Interviewer: What is the target, and where does the binder sit?

Designer: It is a DUF4154 domain-containing protein from the Telluria group, possibly just one domain of it. The minibinder covers a largely helical site with some strand and loop residues. All structures and outcomes here are computed, not measured.

Interviewer: The target sequence is: MQKTDRQLRSGQCRRRRRGALLLSLLAVWAPRLAAQGVAATAEVKAALVYNFLKFTEWPGDAAGPLVLCVVNPDRRTEAAFAAVHGRTIEQRAIQVRTLAAADSAARCHLLYIHDGGGRELQQLGAGQPALLTVGDRDNFVDAGGAIGLVELDGRMQFKVNLEVMRRGSYKVSAQLLKLAINNR

The starting binder is: MPGLSPALEERLRAALAQIGMTIDEFVDYMHDEGLFEATAGYLSFFFTPEQLREVMEELEREARAR

Predicted structure:
């Protein structure tokens, strides 16, 4: 009877609260790596847009930067497109600019519209034939955009509007167009 | 892929899966120069320059074996 009381009253049960500290340390092991999956979605979008720049020819002088404009980015989207800034395509540096609204797109080669569509495309108007438009909402192509990013079965794919592209003064390579889910 | 570490192979597979592509499909695309260059541009966001060189060398070896 007394020996049972010693085990129950022992400060060893209270000293085993260090196991709560060990559980706290174990919780630190995993969370940082898991956040990589969410950032990977925005990074995948930015990597695809880099390819859209790479496999498009714009009219005019081949000197100077390729200007990639991003409209209304959230923090993750802005960070992902920062990784595109300063990369080169055939010795032309990519310059990434953040725009508050699409009406400031006059010097852009590619306009990326984050979480937008018809409203932002109307702000551009019809007088922008040298501007390649890309959006990440499902209906972006239907709204009159040139390239729409779509998520299909957890995988990032894209649609194209060939009629919009045909009216543009830029030329998207046939090789890139073969990868579009609505041009297969 | 015998020439890649398991970690690099898993990273390659994961990056390609994000765009709905398998390693086998990508190796088959390497016979089309334009598709190869498009996919390599995409992969450059997920590997260091050294890792990408190692990956591309092994993919090129795989493509020649087919």
């Amino acid at each position: 009877m007394q020996k049972t009381d010693r085990q129950l009253r022992s400060g060893q049960c209270r000293r085993r609260r260090r196991g709560a500290l060990l559980l706290s340390l174990l919780a630190v092991w995993a969370p940082r790596l898991a956040a990589q999956g969410v950032a990977a979605t925005a990074e995948v979008k930015a990597a695809l847009v880099y390819n859209f720049l790479k496999f498009t020819e714009w009219p005019g002088d081949a000197a100077g930067p390729l200007v990639l404009c991003v409209v209304n980015p959230d923090r993750r989207t802005e960070a992902a497109f920062a990784a595109v800034h300063g990369r080169t395509i055939e010795q032309r540096a990519i310059q990434v600019r953040t725009l508050a609204a699409a009406d400031s797109a006059a010097r852009c080669h590619l306009l990326y519209i984050h979480d937008g569509g018809g409203r932002e495309l109307q702000q551009l108007g019809a007088g922008q034939p040298a501007l390649l438009t890309v959006g990440d909402r499902d209906n972006f192509v239907d709204a009159g955009g040139a390239i729409g990013l779509v998520e299909l079965d957890g995988r990032m794919q894209f649609k194209v509007n060939l009629e919009v592209m045909r009216r543009g003064s830029y030329k998207v390579s046939a090789q890139l167009l073969k990868l579009a889910i609505n041009n297969r | 892929m015998p020439g890649l570490s398991p970690a690099l192979e898993e990273r390659l597979r994961a990056a390609l899966a994000q765009i709905g592509m398998t390693i086998d499909e990508f190796v088959d695309y390497m016979h089309d120069e334009g598709l190869f260059e498009a996919t390599a541009g995409y992969l450059s966001f997920f590997f260091t320059p050294e890792q990408l060189r190692e990956v591309m060398e092994e993919l090129e070896r795989e493509a020649r074996a087919r």

Each candidate edits the running best. Does Tyr42His retain, exceed or fall short of the starting design's binding?

Designer: It is predicted to fall short. Tyr42, in the binder's third helix, rests against target Ala47, while the histidine candidate cannot be placed reliably. A smaller, more polar ring may suit that nonpolar spot less well.

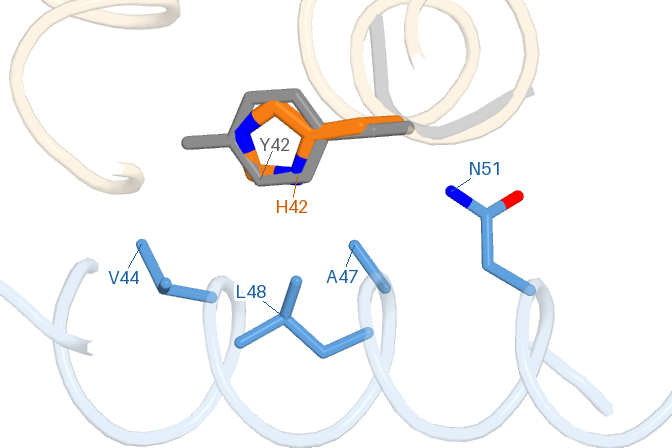
Tyr42His overlaid on the earlier complex, with the old side chain gray, the new one orange, and target Val44, Ala47, Leu48 and Asn51 blue. Here and below, any dashes link polar atoms that lie close in one sampled model; only those that persist from model to model count as bonds in the text.

Interviewer: How does Phe46Met compare with the running best?

Designer: Its predicted affinity is lower. Phe46, a turn further along, covers target Val44 and Ala47. Methionine leaves the docking uncertain, perhaps because a flexible chain replaces a broad, rigid ring.

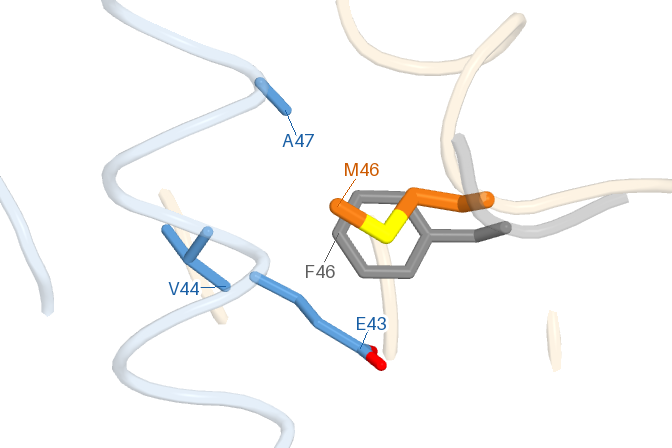
Phe46Met overlaid on the earlier complex, with target Glu43, Val44 and Ala47.

Interviewer: With Gly20Glu, would the binder hold on more firmly?

Designer: No, less firmly, by prediction. Gly20, in a binder loop, grazes target Arg155 and Gln157. Glutamate might complement the arginine's charge, but no dependable arrangement emerges, so the contacts leave the loss unexplained.

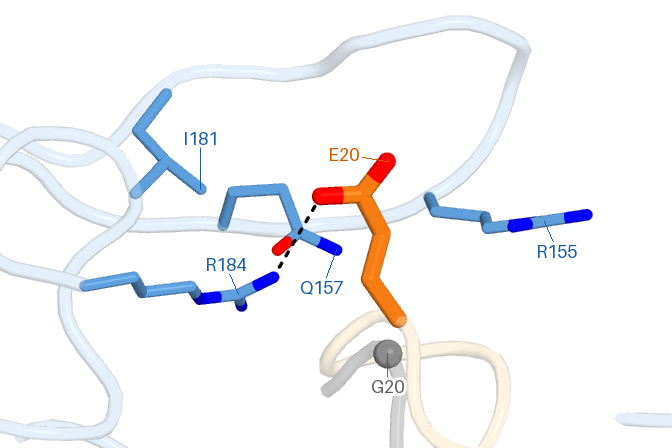
Gly20Glu with target Arg155, Gln157, Ile181 and Arg184.

Interviewer: Does Phe36Arg improve binding, or is it a liability?

Designer: It greatly improves predicted binding and is carried forward. Neither residue at this third-helix position keeps in contact with the target, so contacts do not explain the gain. Possibly a charged side chain suits a solvent-facing spot better than an oily ring.

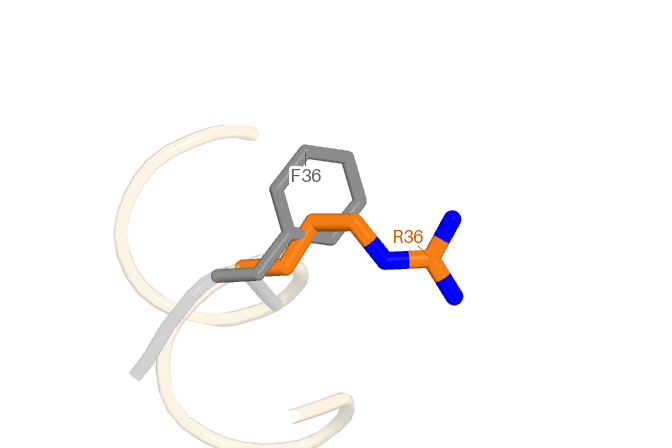
Phe36Arg, with no target residue close enough to draw.

Interviewer: Does Gly41Ile exceed the new running best, match it or fall short?

Designer: It falls far short in the predictions. Gly41, in the third helix, only brushes target Tyr50 and Asn51. Isoleucine presses against both, plus target Lys54 and Phe55, and binder Glu37 gains a salt bridge to Lys54. Despite those additions, a branched side chain may crowd a place where the helix needs to lie close.

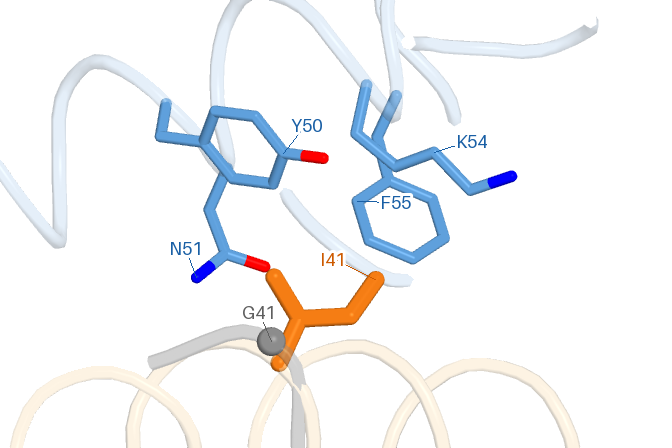
Gly41Ile with target Tyr50, Asn51, Lys54 and Phe55.

Interviewer: Where does Phe45Gln stand in affinity?

Designer: Far below the running best, as computed. Phe45, in the third helix, nestles among target Ala47, Tyr50, Ala83, Val84 and Arg87. With glutamine, the binder docks differently and the new residue merely skims target Arg184. A polar amide probably cannot replace the ring in that mostly nonpolar pocket.

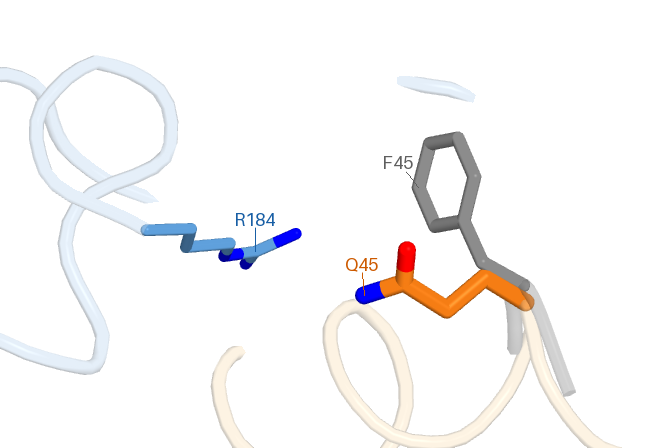
Phe45Gln, with the old binder overlaid on the new placement, near target Arg184.

Interviewer: Would Gln18Leu give a firmer hold?

Designer: No, the modelled hold is weaker. In the binder's first helix, either residue leans on target Val44 and forms a backbone-to-backbone hydrogen bond with target Met156. These unchanged contacts do not explain the preference for glutamine.

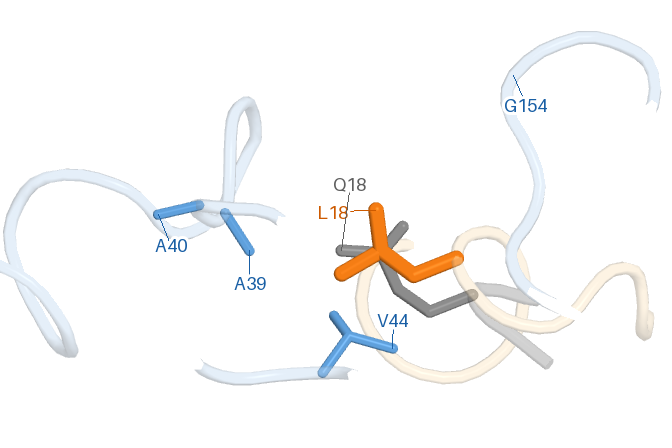
Gln18Leu with target Ala39, Ala40, Val44 and Gly154.

Interviewer: Is Ala38Ile a help or a liability?

Designer: A large predicted help, and it joins Arg36 in the running best. Ala38, in the third helix, touches target Phe55 and hydrogen-bonds through its backbone to target Asn51. Isoleucine keeps both contacts and reaches target Gln175 and Leu176, while binder Tyr42 settles against target Leu48. The larger nonpolar side chain seems to fill space that alanine leaves empty.

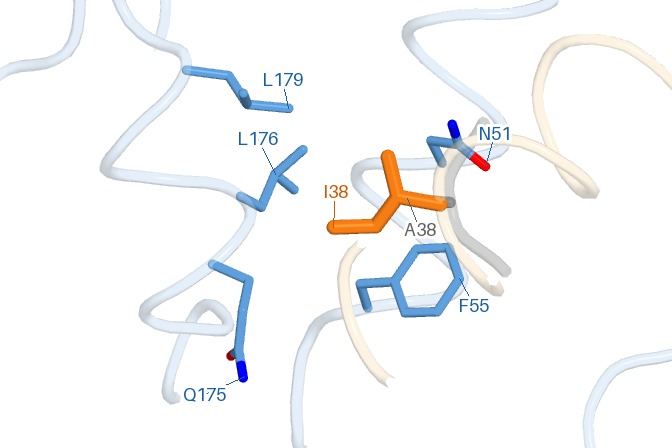
Ala38Ile with target Asn51, Phe55, Gln175, Leu176 and Leu179.

Interviewer: Does Ile19Tyr retain that binding, exceed it or fall short?

Designer: It is expected to fall far short. Both residues, in the binder's first helix, lie against target Leu48, so the contact alone gives no reason. Tyrosine's bulk or its hydroxyl may be hard to accommodate.

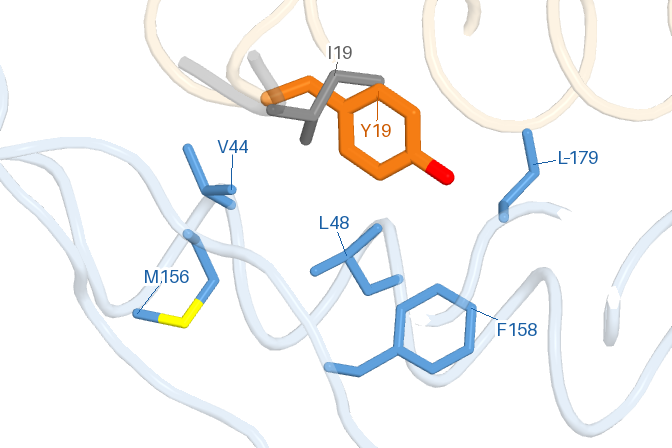
Ile19Tyr with target Val44, Leu48, Met156, Phe158 and Leu179.

Interviewer: How does Ile19Leu compare?

Designer: It closely matches the running best in predicted affinity, and Ile19 stays. Leucine preserves the contact with target Leu48 and adds a backbone hydrogen bond to target Gln157, without evident benefit. An aliphatic side chain of this size appears sufficient.

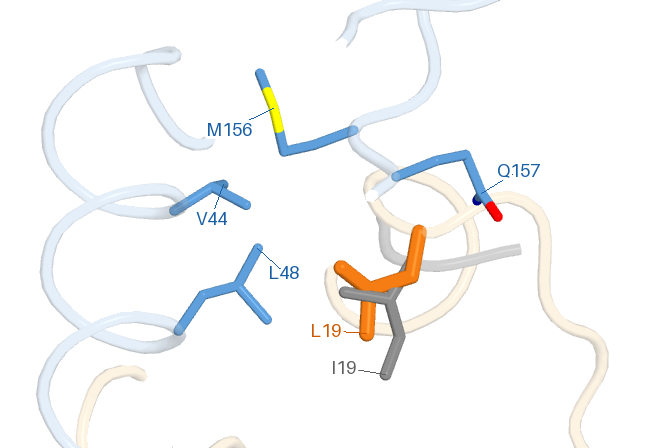
Ile19Leu with target Val44, Leu48, Met156 and Gln157.

Interviewer: Would the binder grip more firmly with Phe45Pro?

Designer: No, the predicted grip is far weaker. Proline gives up the ring's pocket around target Tyr50 and Val84, and the binder shifts. Binder Ile38 and Ser44 lose their backbone hydrogen bonds to target Asn51 and Arg87, respectively, and binder Tyr42 leaves target Leu48. Besides removing the ring, proline may distort the helix.

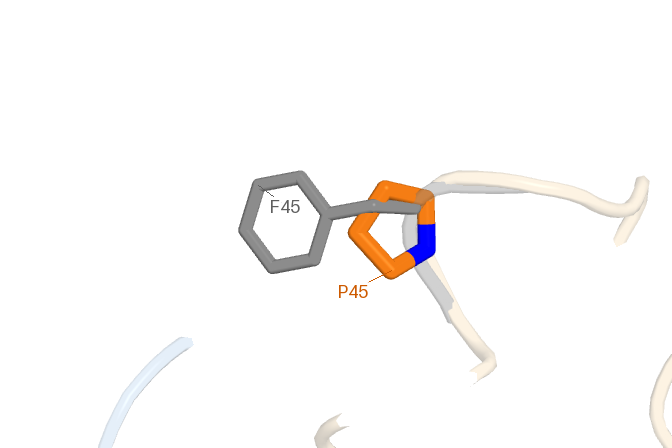
Phe45Pro, with the old binder overlaid on the new placement and no target residue close enough to draw.

Interviewer: With Ile38 in place, does Phe45Gln help or hurt?

Designer: It again hurts predicted binding badly. Where phenylalanine fills the pocket, glutamine now yields no trustworthy placement of the binder. Better packing at binder position 38 apparently cannot compensate.

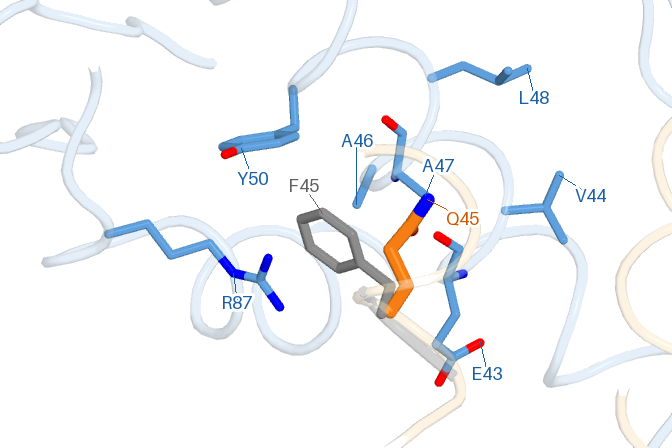
Phe45Gln overlaid on the earlier complex, with target residues including Ala47, Tyr50 and Arg87.

Interviewer: Does Phe45Arg match, surpass or trail the running best?

Designer: It trails by a wide computed margin. The binder sits differently, and arginine replaces the ring's pocket contacts with nothing lasting. Its positive charge probably suits neither the nonpolar lining nor target Arg87.

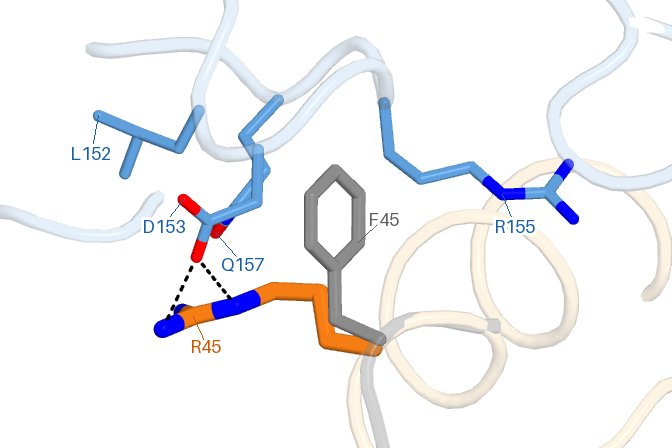
Phe45Arg, with the old binder overlaid on the new placement, near target Leu152, Asp153, Arg155 and Gln157.

Interviewer: How does the affinity of Phe46Leu compare?

Designer: It is predicted to be lower. Leucine loses the ring's packing with target Val44 and Ala47 and only grazes target Ala39. Binder Gln18 gains contact with target Val38 and a hydrogen bond to the Ala39 backbone, but that does not offset the loss. Together with methionine, this suggests that hydrophobicity alone is insufficient here.

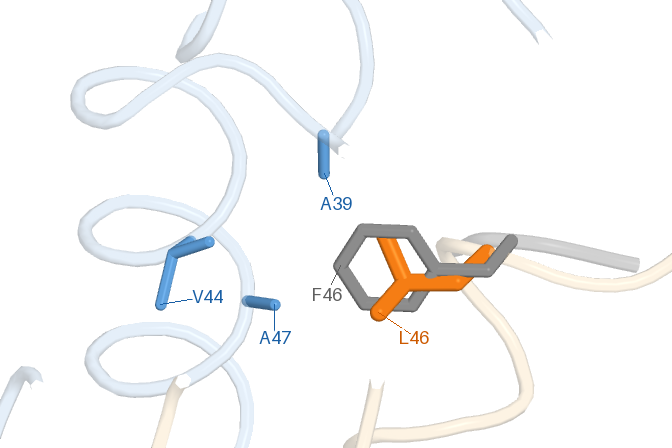
Phe46Leu with target Ala39, Val44 and Ala47.

Interviewer: Would Ala15Leu make the binder hold more firmly?

Designer: Yes, more firmly as modelled, and the edit is kept. Ala15, in the first helix, has no consistent target contact, whereas leucine just reaches Gly37 and Ala39 in a target loop. Binder Gln18 now lies against target Val38 and Ala39 and hydrogen-bonds to the Ala39 backbone, though binder Tyr42 loses target Leu48. Leucine may help seat the helix against that loop. Similar Gln18 contacts accompany Phe46Leu, so they alone guarantee no gain.

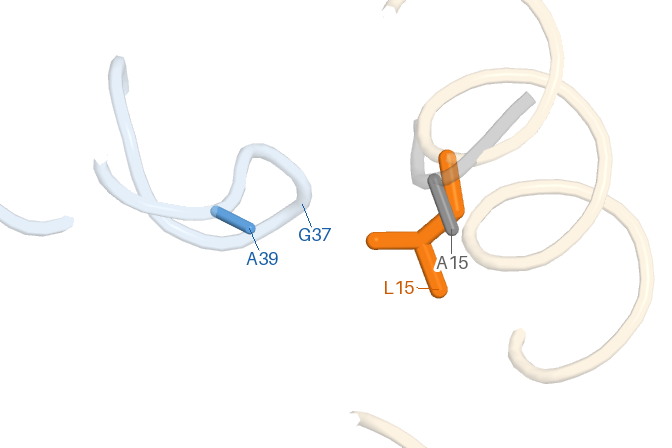
Ala15Leu with target Gly37 and Ala39.

Interviewer: Is Tyr29Ala an improvement or a liability?

Designer: A predicted liability. Tyr29, in the binder's second helix, rests on target Leu179, which alanine fails to engage. Binder Phe45 also loses target Ala83, although binder Ile19 gains a backbone hydrogen bond to target Gln157. The lost nonpolar packing probably outweighs that bond.

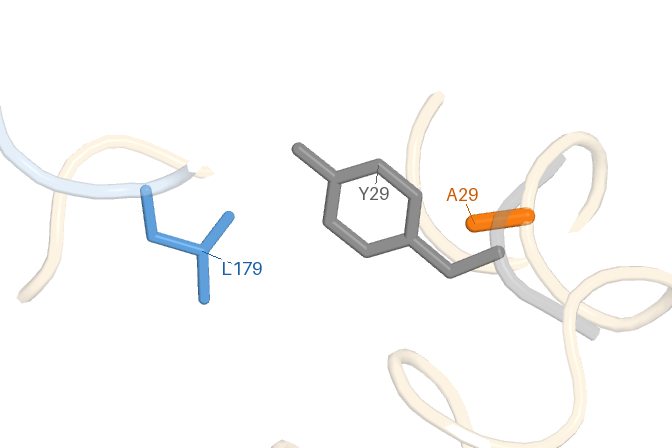
Tyr29Ala with target Leu179.

Interviewer: Does Gly20Asp retain, exceed or fall short of the running best's binding?

Designer: It roughly retains it in the predictions, so Gly20 stays. Aspartate turns glycine's light touch on target Arg155 and Gln157 into close packing, with a salt bridge to Arg155. The cost of shedding water or restricting the loop may cancel the benefit. Why the longer glutamate fares worse remains unclear.

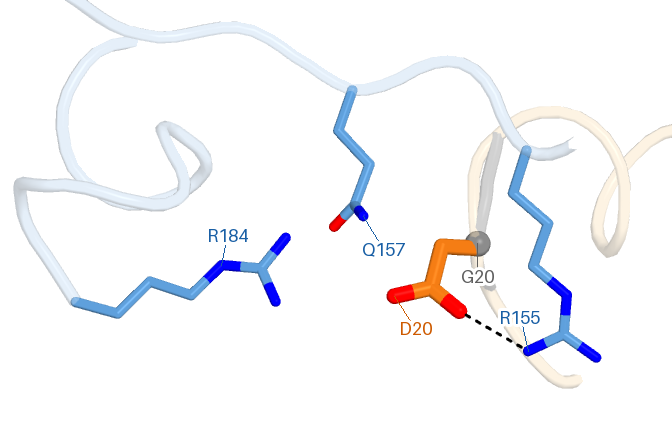
Gly20Asp with target Arg155, Gln157 and Arg184.

Interviewer: Which design ranks best overall?

Designer: The one carrying Phe36Arg, Ala38Ile and Ala15Leu. It ranks far above the start, with a confidently predicted interface.

Its sequence is: MPGLSPALEERLRALLAQIGMTIDEFVDYMHDEGLREITAGYLSFFFTPEQLREVMEELEREARAR

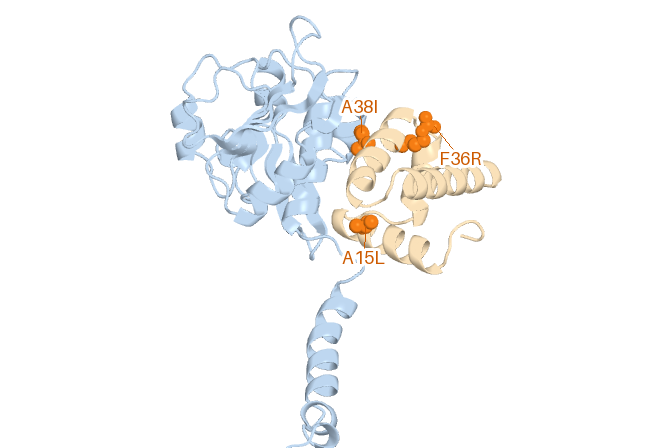
The final complex, with the target pale blue, the binder pale orange, and side chains that differ from the start as orange spheres.

Interviewer: What does this target want from a binder?

Designer: The predictions favor a closely fitted, largely nonpolar face on the binder's third helix. That means Phe45 in the pocket around target Tyr50 and Val84, Ile38 against target Phe55 and Leu176, and the aromatic rings of Tyr42 and Phe46 over target Val44 and Ala47. On the same helix, they prefer glycine to isoleucine at 41 and arginine to phenylalanine at 36.

Elsewhere on the binder, they favor Leu15 and Gln18 beside the target loop containing Ala39, isoleucine or leucine at 19 against target Leu48, and Tyr29 on target Leu179. Position 20 tolerates aspartate, but glutamate ranks lower. The predictions weigh most heavily against glutamine, arginine or proline at 45, isoleucine at 41 and tyrosine at 19, and they do not reward every added contact.